A phenylalanine juts from a helix of our target, a response regulator from Telluribacter, with acidic residues to one side and a strand close by. Our binder is an antibody Fv. Read every effect on binding as a prediction, since the structures and outcomes are all computed rather than measured.

Here is the target: MIKNCLLIDDDIEDNFLFASALQEVAPSMVLDIEDSSVRALKRLQQDHQYCPELIFLDLNMPVLDGKECLVELRKIERFKKVPIIIYSTSSYKKDIVETEQLGSSGYIIKPSGYKEIVAKLREALYSFSGTDTKNTMDAGSI

And here is the starting binder: VH: DVQLQESGPSLVKPSQTLSLTCSVTGDSVNKRIWSWIRKFPGNRLEYMGFVSPDGSTRYNPSLKSRISITRDTSKNQYYLDLNSVTTEDTATYYCANNSLAYWGQGTLVTVSA VL: DIVLTQSPATLSVTPGNSVSLSCRASQSGTNYRHWYQQKSHESPRLLIKYISTLQSGIPSRFSGSGSGTDFTLSINSVETEDFGMYFCQQHSFLLLTFGGGTKLEIK

Predicted structure:
């Protein structure tokens, strides 16, 4: 059972909504939020005791964007197999294909409504805690 | 820039419904999540709940049977209804965006016979 | 219930000195911990997000730190404009909750 996850996203409103939905889906889940990809990457590179079991990663961030962050995360040995799910407003097929090629484990297009975010997070947690078929589109696959 | 402004009565009688309006400018009420917060005498803040773009809501459990948050996208407004008020509901009421980075000015509502 | 306990309730300081405001949560496990400032007759203003990230437009004399159940707002060289109420905030298993506040006042 996944006990903790990390959200890397610079949008404070999206982060509040994500936190609210995650609490409904998995009330015992520990959520960390890093609103800077640079700070997140530095922490993950330097603090070997910090081991998030699931990472949600936004694409549009200043300085180090989500694709760049994904590349750097996959260079870290202990994160080679940790699920990294893209959580982005972008519905562009290019972004979905490129992030998969760079090592993402799934791609969620950010919903605008709270109920759908709850549903997407529930599906994602089932996909990565149950060890069933990986879904790279919705928690998952495109 | 997002701006929010509360409006409604400053005095409500016990057992009535407290109804407030938040007018939003600089953003769309149907594309974001919008919140209500209140501050009691003595400076205690209480988060009341939100409404999301799909119309779904999440409320503070202590208010769940009494609270309703709704919106009107044509007026770019959202609303608070708090039923069956008592003097314990006397507070300054704020509307805010969901992250609480932008707040209205606040409106004092007194519940008194 | 998730309870945030702020201390002290009132903190008197001479401008130019530094202060630390404390917030203790009844549960640990998240860094969704923000600090807000509210001056008389104003709406609350976000200062610090996620324990230590300074909000845009906030002076660098403000900083946040902490882990687990304990987190701190520090103001280096307090200015007269800094007097007012300070609230910590968290978002966990329940909807968002606030601490009871610390009043920062002139000594």
């Amino acid at each position: 059972m996944i006990k903790n996850c990390l959200l890397i996203d610079d949008d404070i409103e999206d982060n509040f909504l994500f936190a609210s939905a995650l609490q409904e889906v998995a009330p015992s889940m520990v959520l960390d939020i890093e609103d800077s990809s640079v700070r997140a990457l530095k922490r993950l590179q330097q603090d070997h005791q910090y081991c998030p079991e699931l990472i949600f990663l936004d694409l549009n961030m200043p300085v180090l964007d989500g694709k760049e962050c994904l590349v750097e995360l996959r260079k870290i040995e202990r994160f080679k197999k940790v699920p990294i799910i893209i959580y982005s407003t972008s519905s562009y097929k290019k972004d979905i294909v490129e992030t998969e090629q760079l090592g993402s484990s799934g791609y969620i297009i950010k919903p605008s409504g709270y109920k759908e975010i709850v549903a997407k997070l529930r599906e994602a947690l089932y996909s990565f805690s149950g060890t069933d078929t990986k879904n790279t589109m919705d928690a998952g696959s495109i | 820039d997002v701006q929010l402004q509360e409006s409604g009565p400053s005095l409500v009688k016990p057992s009535q419904t407290l109804s407030l309006t938040c007018s939003v400018t600089g953003d769309s009420v149907n594309k974001r999540i919008w919140s209500w917060i209140r501050k009691f005498p003595g400076n205690r803040l209480e988060y009341m709940g939100f409404v999301s773009p799909d119309g779904s809501t999440r409320y503070n459990p202590s208010l769940k049977s009494r609270i309703s948050i709704t919106r009107d996208t044509s007026k770019n407004q959202y609303y608070l209804d708090l039923n069956s008020v008592t003097t314990e509901d006397t507070a300054t009421y704020y509307c805010a965006n969901n992250s609480l980075a932008y707040w209205g000015q606040g409106t004092l509502v007194t519940v008194s016979a | 219930d998730i309870v945030l306990t702020q201390s002290p309730a009132t903190l008197s300081v001479t401008p130019g000195n530094s202060v630390s405001l404390s917030c203790r949560a009844s549960q640990s496990g998240t860094n969704y911990r923000h600090w807000y400032q509210q001056k008389s007759h104003e709406s609350p203003r976000l200062l610090i997000k996620y324990i230590s990230t300074l909000q845009s437009g906030i002076p660098s004399r403000f900083s946040g730190s902490g882990s687990g159940t304990d987190f701190t707002l520090s103001i280096n060289s307090v200015e007269t404009e800094d007097f007012g109420m300070y609230f910590c905030q968290q978002h966990s298993f329940l909807l968002l909750t606030f601490g009871g506040g610390t009043k920062l006042e002139i000594k």

Binder residues carry H: or L: for the heavy or light chain, numbered sequentially along each. Target residues have no prefix, so our phenylalanine is F16. Every trial makes its substitutions in the parent sequence, the best design so far.

We begin with L:Y32H + L:Y50Q + L:F93D, which appears to disfavor binding strongly. In the parent, L:Y32 rests on F16, A19 and I33, L:Y50 hydrogen-bonds to N15 and lies against I33 and D35, and L:F93 touches P27. The variant cannot be placed with confidence. Making all three positions more polar may remove too much hydrophobic surface.

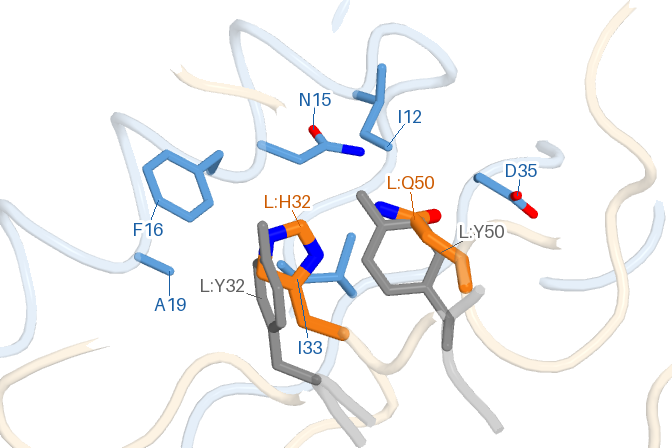
L:Y32H and L:Y50Q near N15, F16 and I33, with old side chains gray, new ones orange and target residues blue. Only one of the repeated predictions is pictured each time, with dashes for its possible hydrogen bonds; only those that persist from model to model count as bonds in the text.

Should the binder carry H:P53R, its affinity is predicted to rise. This CDR-H2 proline leans on S112, whereas arginine forms salt bridges with E13 and D14. A long, positive side chain plausibly suits that acidic pair. Elsewhere, H:F50 and H:S52 let go of Y114, while L:G29 and L:N31 gain backbone hydrogen bonds with L31 on the target's strand. We carry the arginine forward.

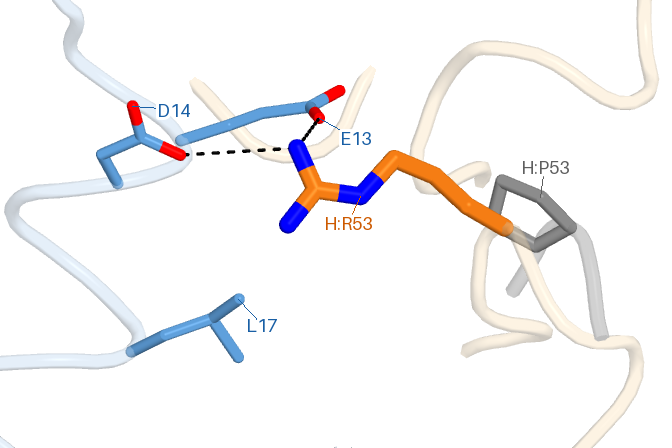
H:P53R beside E13, D14 and L17, with the old binder laid onto the new pose.

Against this new parent sequence, H:I33Y + L:K49N + L:F93H is predicted to make a poorer binder. The tyrosine reaches the backbone of Y114 but no longer packs against E13. Asparagine gives up the framework lysine's salt bridge to D35, and histidine keeps only a backbone bond to Q23. H:R53 also loses its salt bridges, which a new one between H:R58 and E24 apparently cannot offset.

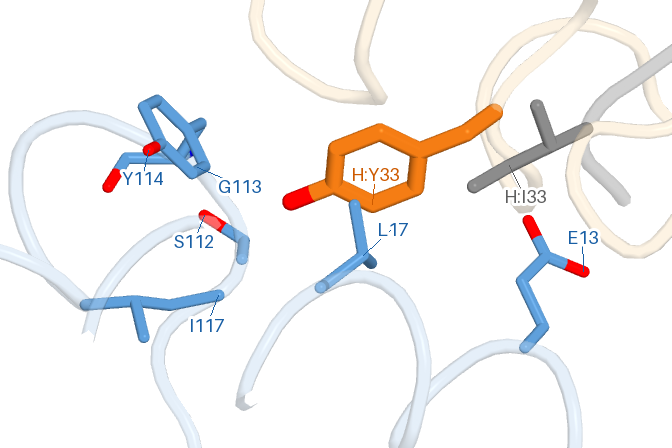
H:I33Y near E13, L17 and Y114.

With L:L95N, the binder is expected to bind less tightly. This CDR-L3 leucine only grazes F16, and asparagine makes no lasting contact. Since H:I33 and L:G29 lose backbone bonds to the target, the leucine may help indirectly, by supporting the loops around it.

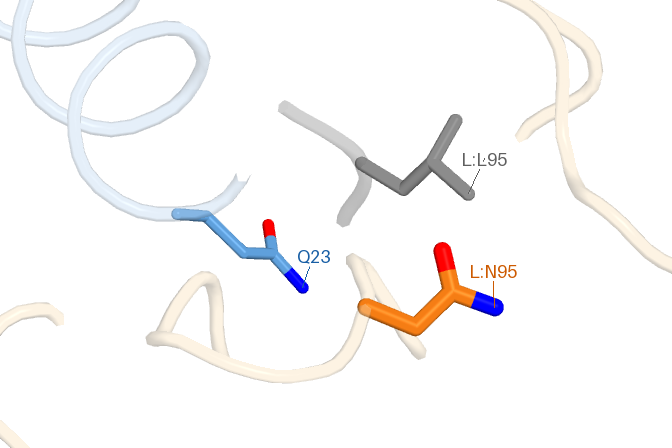
L:L95N and Q23, with the old binder laid onto the new pose.

Introduced into the binder, H:F50W + H:S99Y + L:G29L gives a lower modelled affinity. Tryptophan adds Y114 to its contact with F16, tyrosine adds E13 to I12, and leucine keeps glycine's backbone bond to L31. Yet L:Y32 leaves N15, L:F93 stops packing on Q23, and L:L94 leaves F16. The added bulk may disturb the light chain's fit.

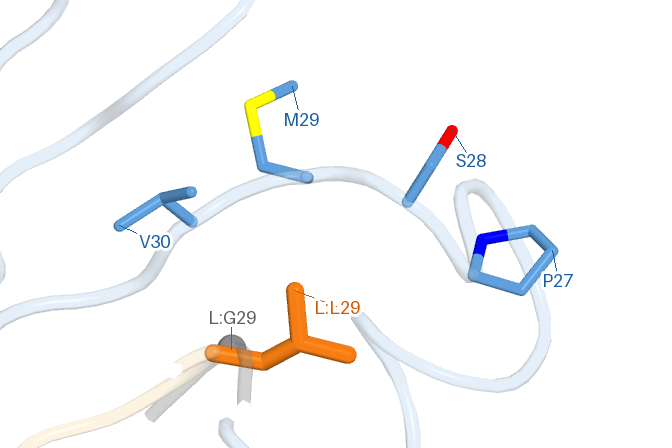
L:G29L beside P27, S28, M29 and V30.

Taken on its own, the CDR-L1 pair L:G29M + L:T30L appears to disfavor binding. Leucine packs against Q23 and L31, where threonine merely brushes L31, but methionine loses the backbone bond that glycine makes to the strand. L:H91 also loses its bond to the backbone of S20. Perhaps this loop needs small residues to lie close.

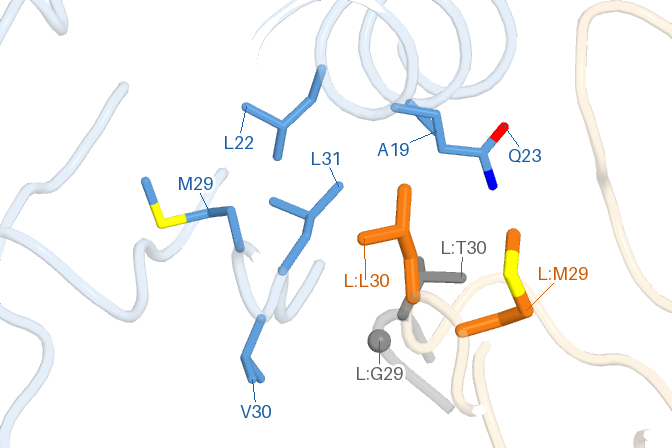
L:G29M and L:T30L near Q23, V30 and L31.

Should the binder carry L:Y32V + L:H91W, its predicted affinity falls. Valine keeps I33 but loses tyrosine's contacts with N15 and F16. Tryptophan covers all three, yet abandons S20, to which histidine hydrogen-bonds. The pose shifts and CDR-L1 loses its backbone bonds to L31, so moving the large ring from one loop to another seems a poor exchange.

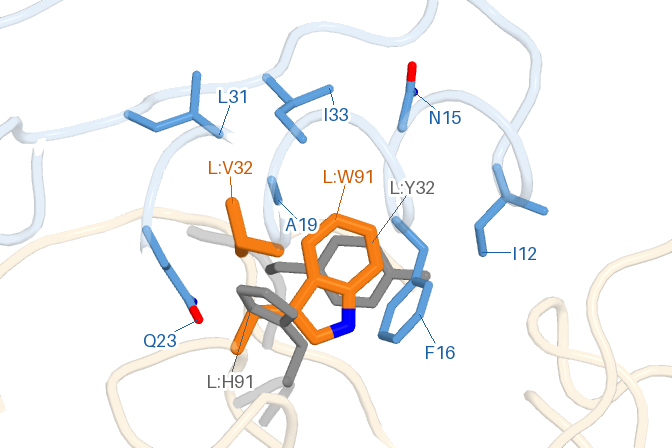
L:Y32V and L:H91W around N15, F16, A19 and I33.

Against the parent sequence, L:G29I + L:N31R + L:Y50N is predicted to leave a far poorer binder. Isoleucine loses the bond to L31. Arginine gives up asparagine's hold on L31, D32 and I33 and lands beside R39, where like charges probably repel. The short asparagine replacing L:Y50 loses N15 and I33 and scarcely reaches D35. The binder shifts, and L:K49 loses its salt bridge.

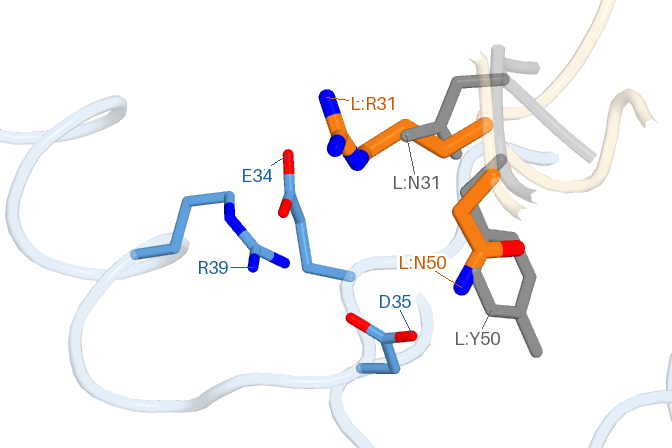
L:N31R and L:Y50N near E34, D35 and R39, with the old binder laid onto the new pose.

With H:S99V + L:Y50L + L:S92L, the binder is expected to bind more tightly. Valine in CDR-H3 keeps serine's contact with I12 and adds E13. Leucine in CDR-L2 trades the hydrogen bond to N15 for packing on I12, retaining I33 and D35. L:L92, like the serine, hardly meets Q23. Better hydrophobic cover of I12 is a plausible reason, though we cannot divide the credit. All three join the parent sequence.

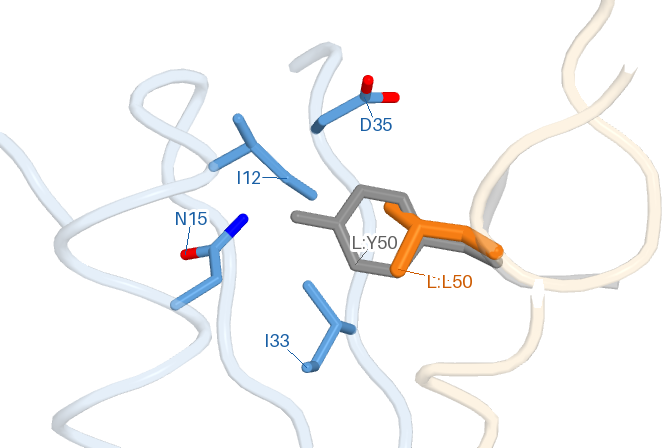
L:Y50L among I12, N15, I33 and D35.

Introduced into that binder, H:F50H + L:L50I + L:H91Y compromises the computed affinity. The new histidine still meets F16, but with a more polar ring. Isoleucine, branching closer to the backbone than leucine, misses I12. Tyrosine keeps F16, A19 and Q23 but loses S20, hydrogen bonds included. Any of these could contribute.

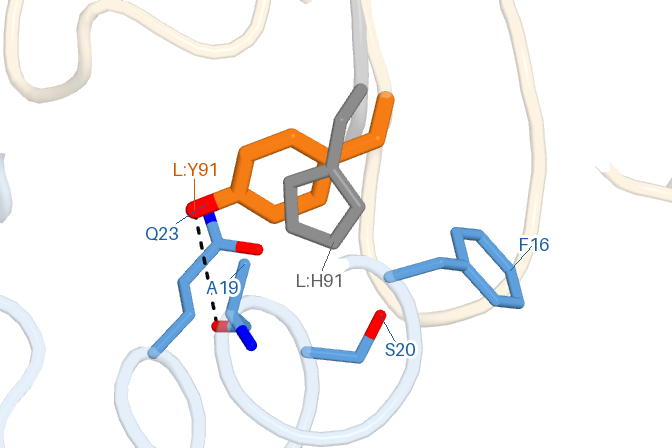
L:H91Y beside F16, A19, S20 and Q23.

Taken on its own, L:T30S appears to disfavor binding strongly. Threonine only skims A19, L31 and I33, and serine packs on L31. But the pose moves, L:G29 loses its bond to the strand, and L:Y32 leaves N15. I would infer that threonine's branched side chain helps set the shape of CDR-L1, since its direct contacts hardly explain so large an effect.

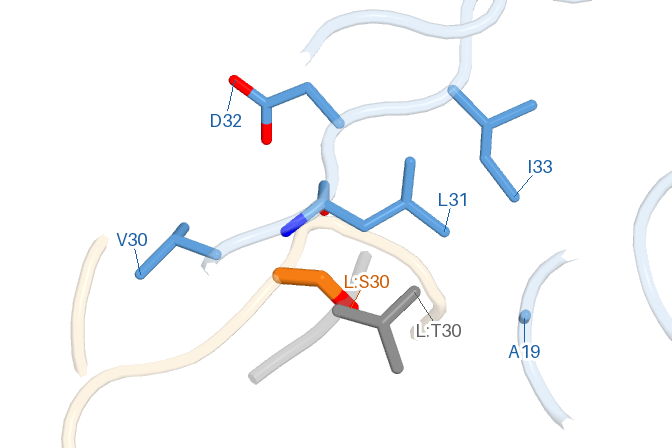
L:T30S near A19, L31 and I33.

Should the binder carry L:G29V + L:F93I, its affinity is predicted to fall sharply. Valine keeps the backbone bond to L31. Isoleucine retains its backbone bond to Q23 but loses the one to S20, along with the ring's packing on Q23. Next door, L:L94 comes away from F16, S20 and Y114, which suggests that CDR-L3 sits less well.

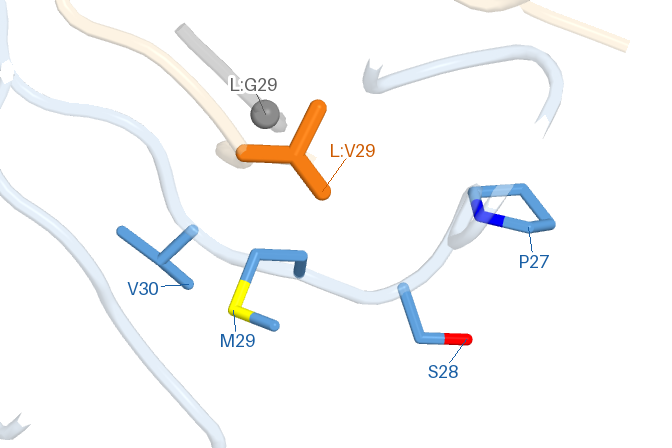
L:G29V beside P27, S28, M29 and V30.

Against the parent sequence, H:F50I + H:N98I + L:L50M is predicted to make a much poorer binder. Both isoleucines keep contact with F16, and H:I98 adds E13. Methionine holds only I33, losing I12 and D35, and CDR-L1 loses its backbone bonds to L31. Hydrophobic character alone seems insufficient here, and shape probably matters too.

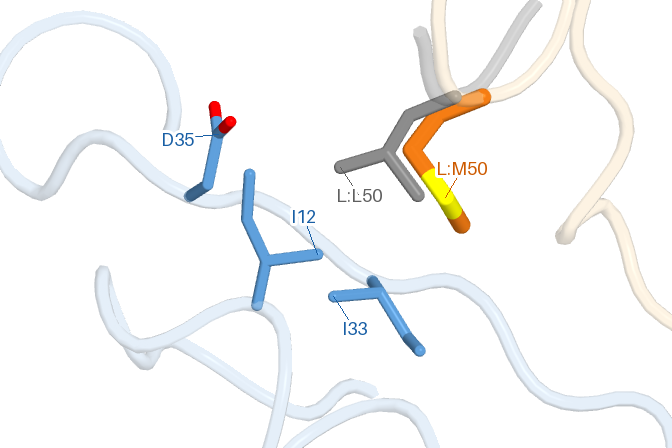
L:L50M near I12, I33 and D35.

With H:R58F + L:L92F, the binder is expected to bind more tightly. Neither arginine nor phenylalanine at H:58 makes a stable target contact, and L:92 stays at the fringe of Q23. L:H91 even loses its bond to the backbone of S20. The contacts do not explain this gain. Both substitutions enter the parent sequence.

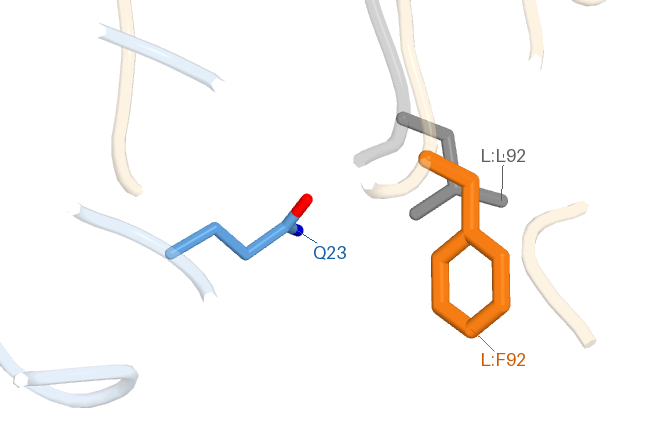
L:L92F beside Q23.

Introduced into the binder, L:T53S + L:F93I leaves the modelled affinity about the same. Serine hydrogen-bonds to D35, which threonine barely reaches, while L:N31 loses its backbone bond to L31. This time isoleucine preserves the phenylalanine's backbone bonds to S20 and Q23 and its packing on Q23 and E24. That hints that valine drove the earlier loss with L:G29V + L:F93I, although the parent differs. We keep the parent sequence.

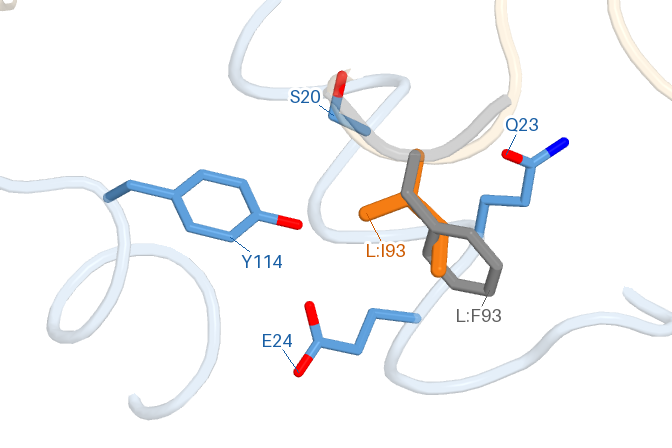
L:F93I near S20, Q23, E24 and Y114.

The best design overall therefore carries H:P53R + H:R58F + H:S99V + L:Y50L + L:S92F. It has a confidently modelled interface and is predicted to bind far better than the start.

Here is its sequence: VH: DVQLQESGPSLVKPSQTLSLTCSVTGDSVNKRIWSWIRKFPGNRLEYMGFVSRDGSTFYNPSLKSRISITRDTSKNQYYLDLNSVTTEDTATYYCANNVLAYWGQGTLVTVSA VL: DIVLTQSPATLSVTPGNSVSLSCRASQSGTNYRHWYQQKSHESPRLLIKLISTLQSGIPSRFSGSGSGTDFTLSINSVETEDFGMYFCQQHFFLLLTFGGGTKLEIK

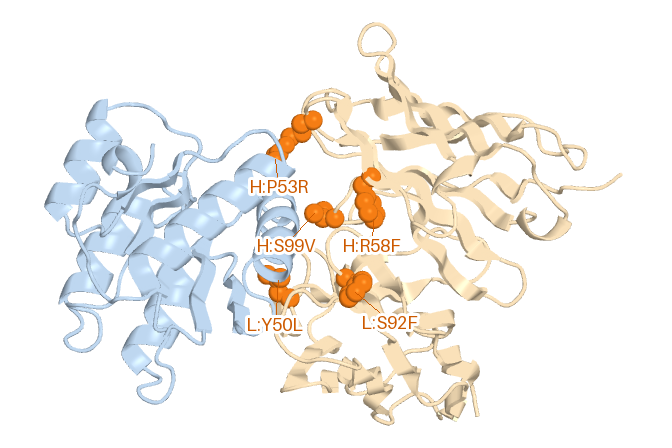
The final complex, with the target pale blue, the binder pale orange and the side chains that differ from the start as orange spheres.

So what does this target want? The predictions favor surrounding F16 with the rings of H:F50, L:Y32 and L:H91, supported by H:N98, L:L94 and L:L96. They favor arginine at H:53 facing E13 and D14, the one gain we can assign to a single substitution. Around I12, they favor compact hydrophobic residues, valine at H:99 and leucine at L:50, with L:K49 pairing with D35. Along the strand, they favor glycine, threonine and asparagine at L:29 to L:31, the outer two bonding to the target's backbone.

They discourage trimming L:T30 to serine or making L:L95 an asparagine. With less certainty, because these substitutions come in groups, they also discourage bulk at L:29, larger rings at L:91, polar replacements for the hydrophobic residue at L:50, and a positive charge beside R39.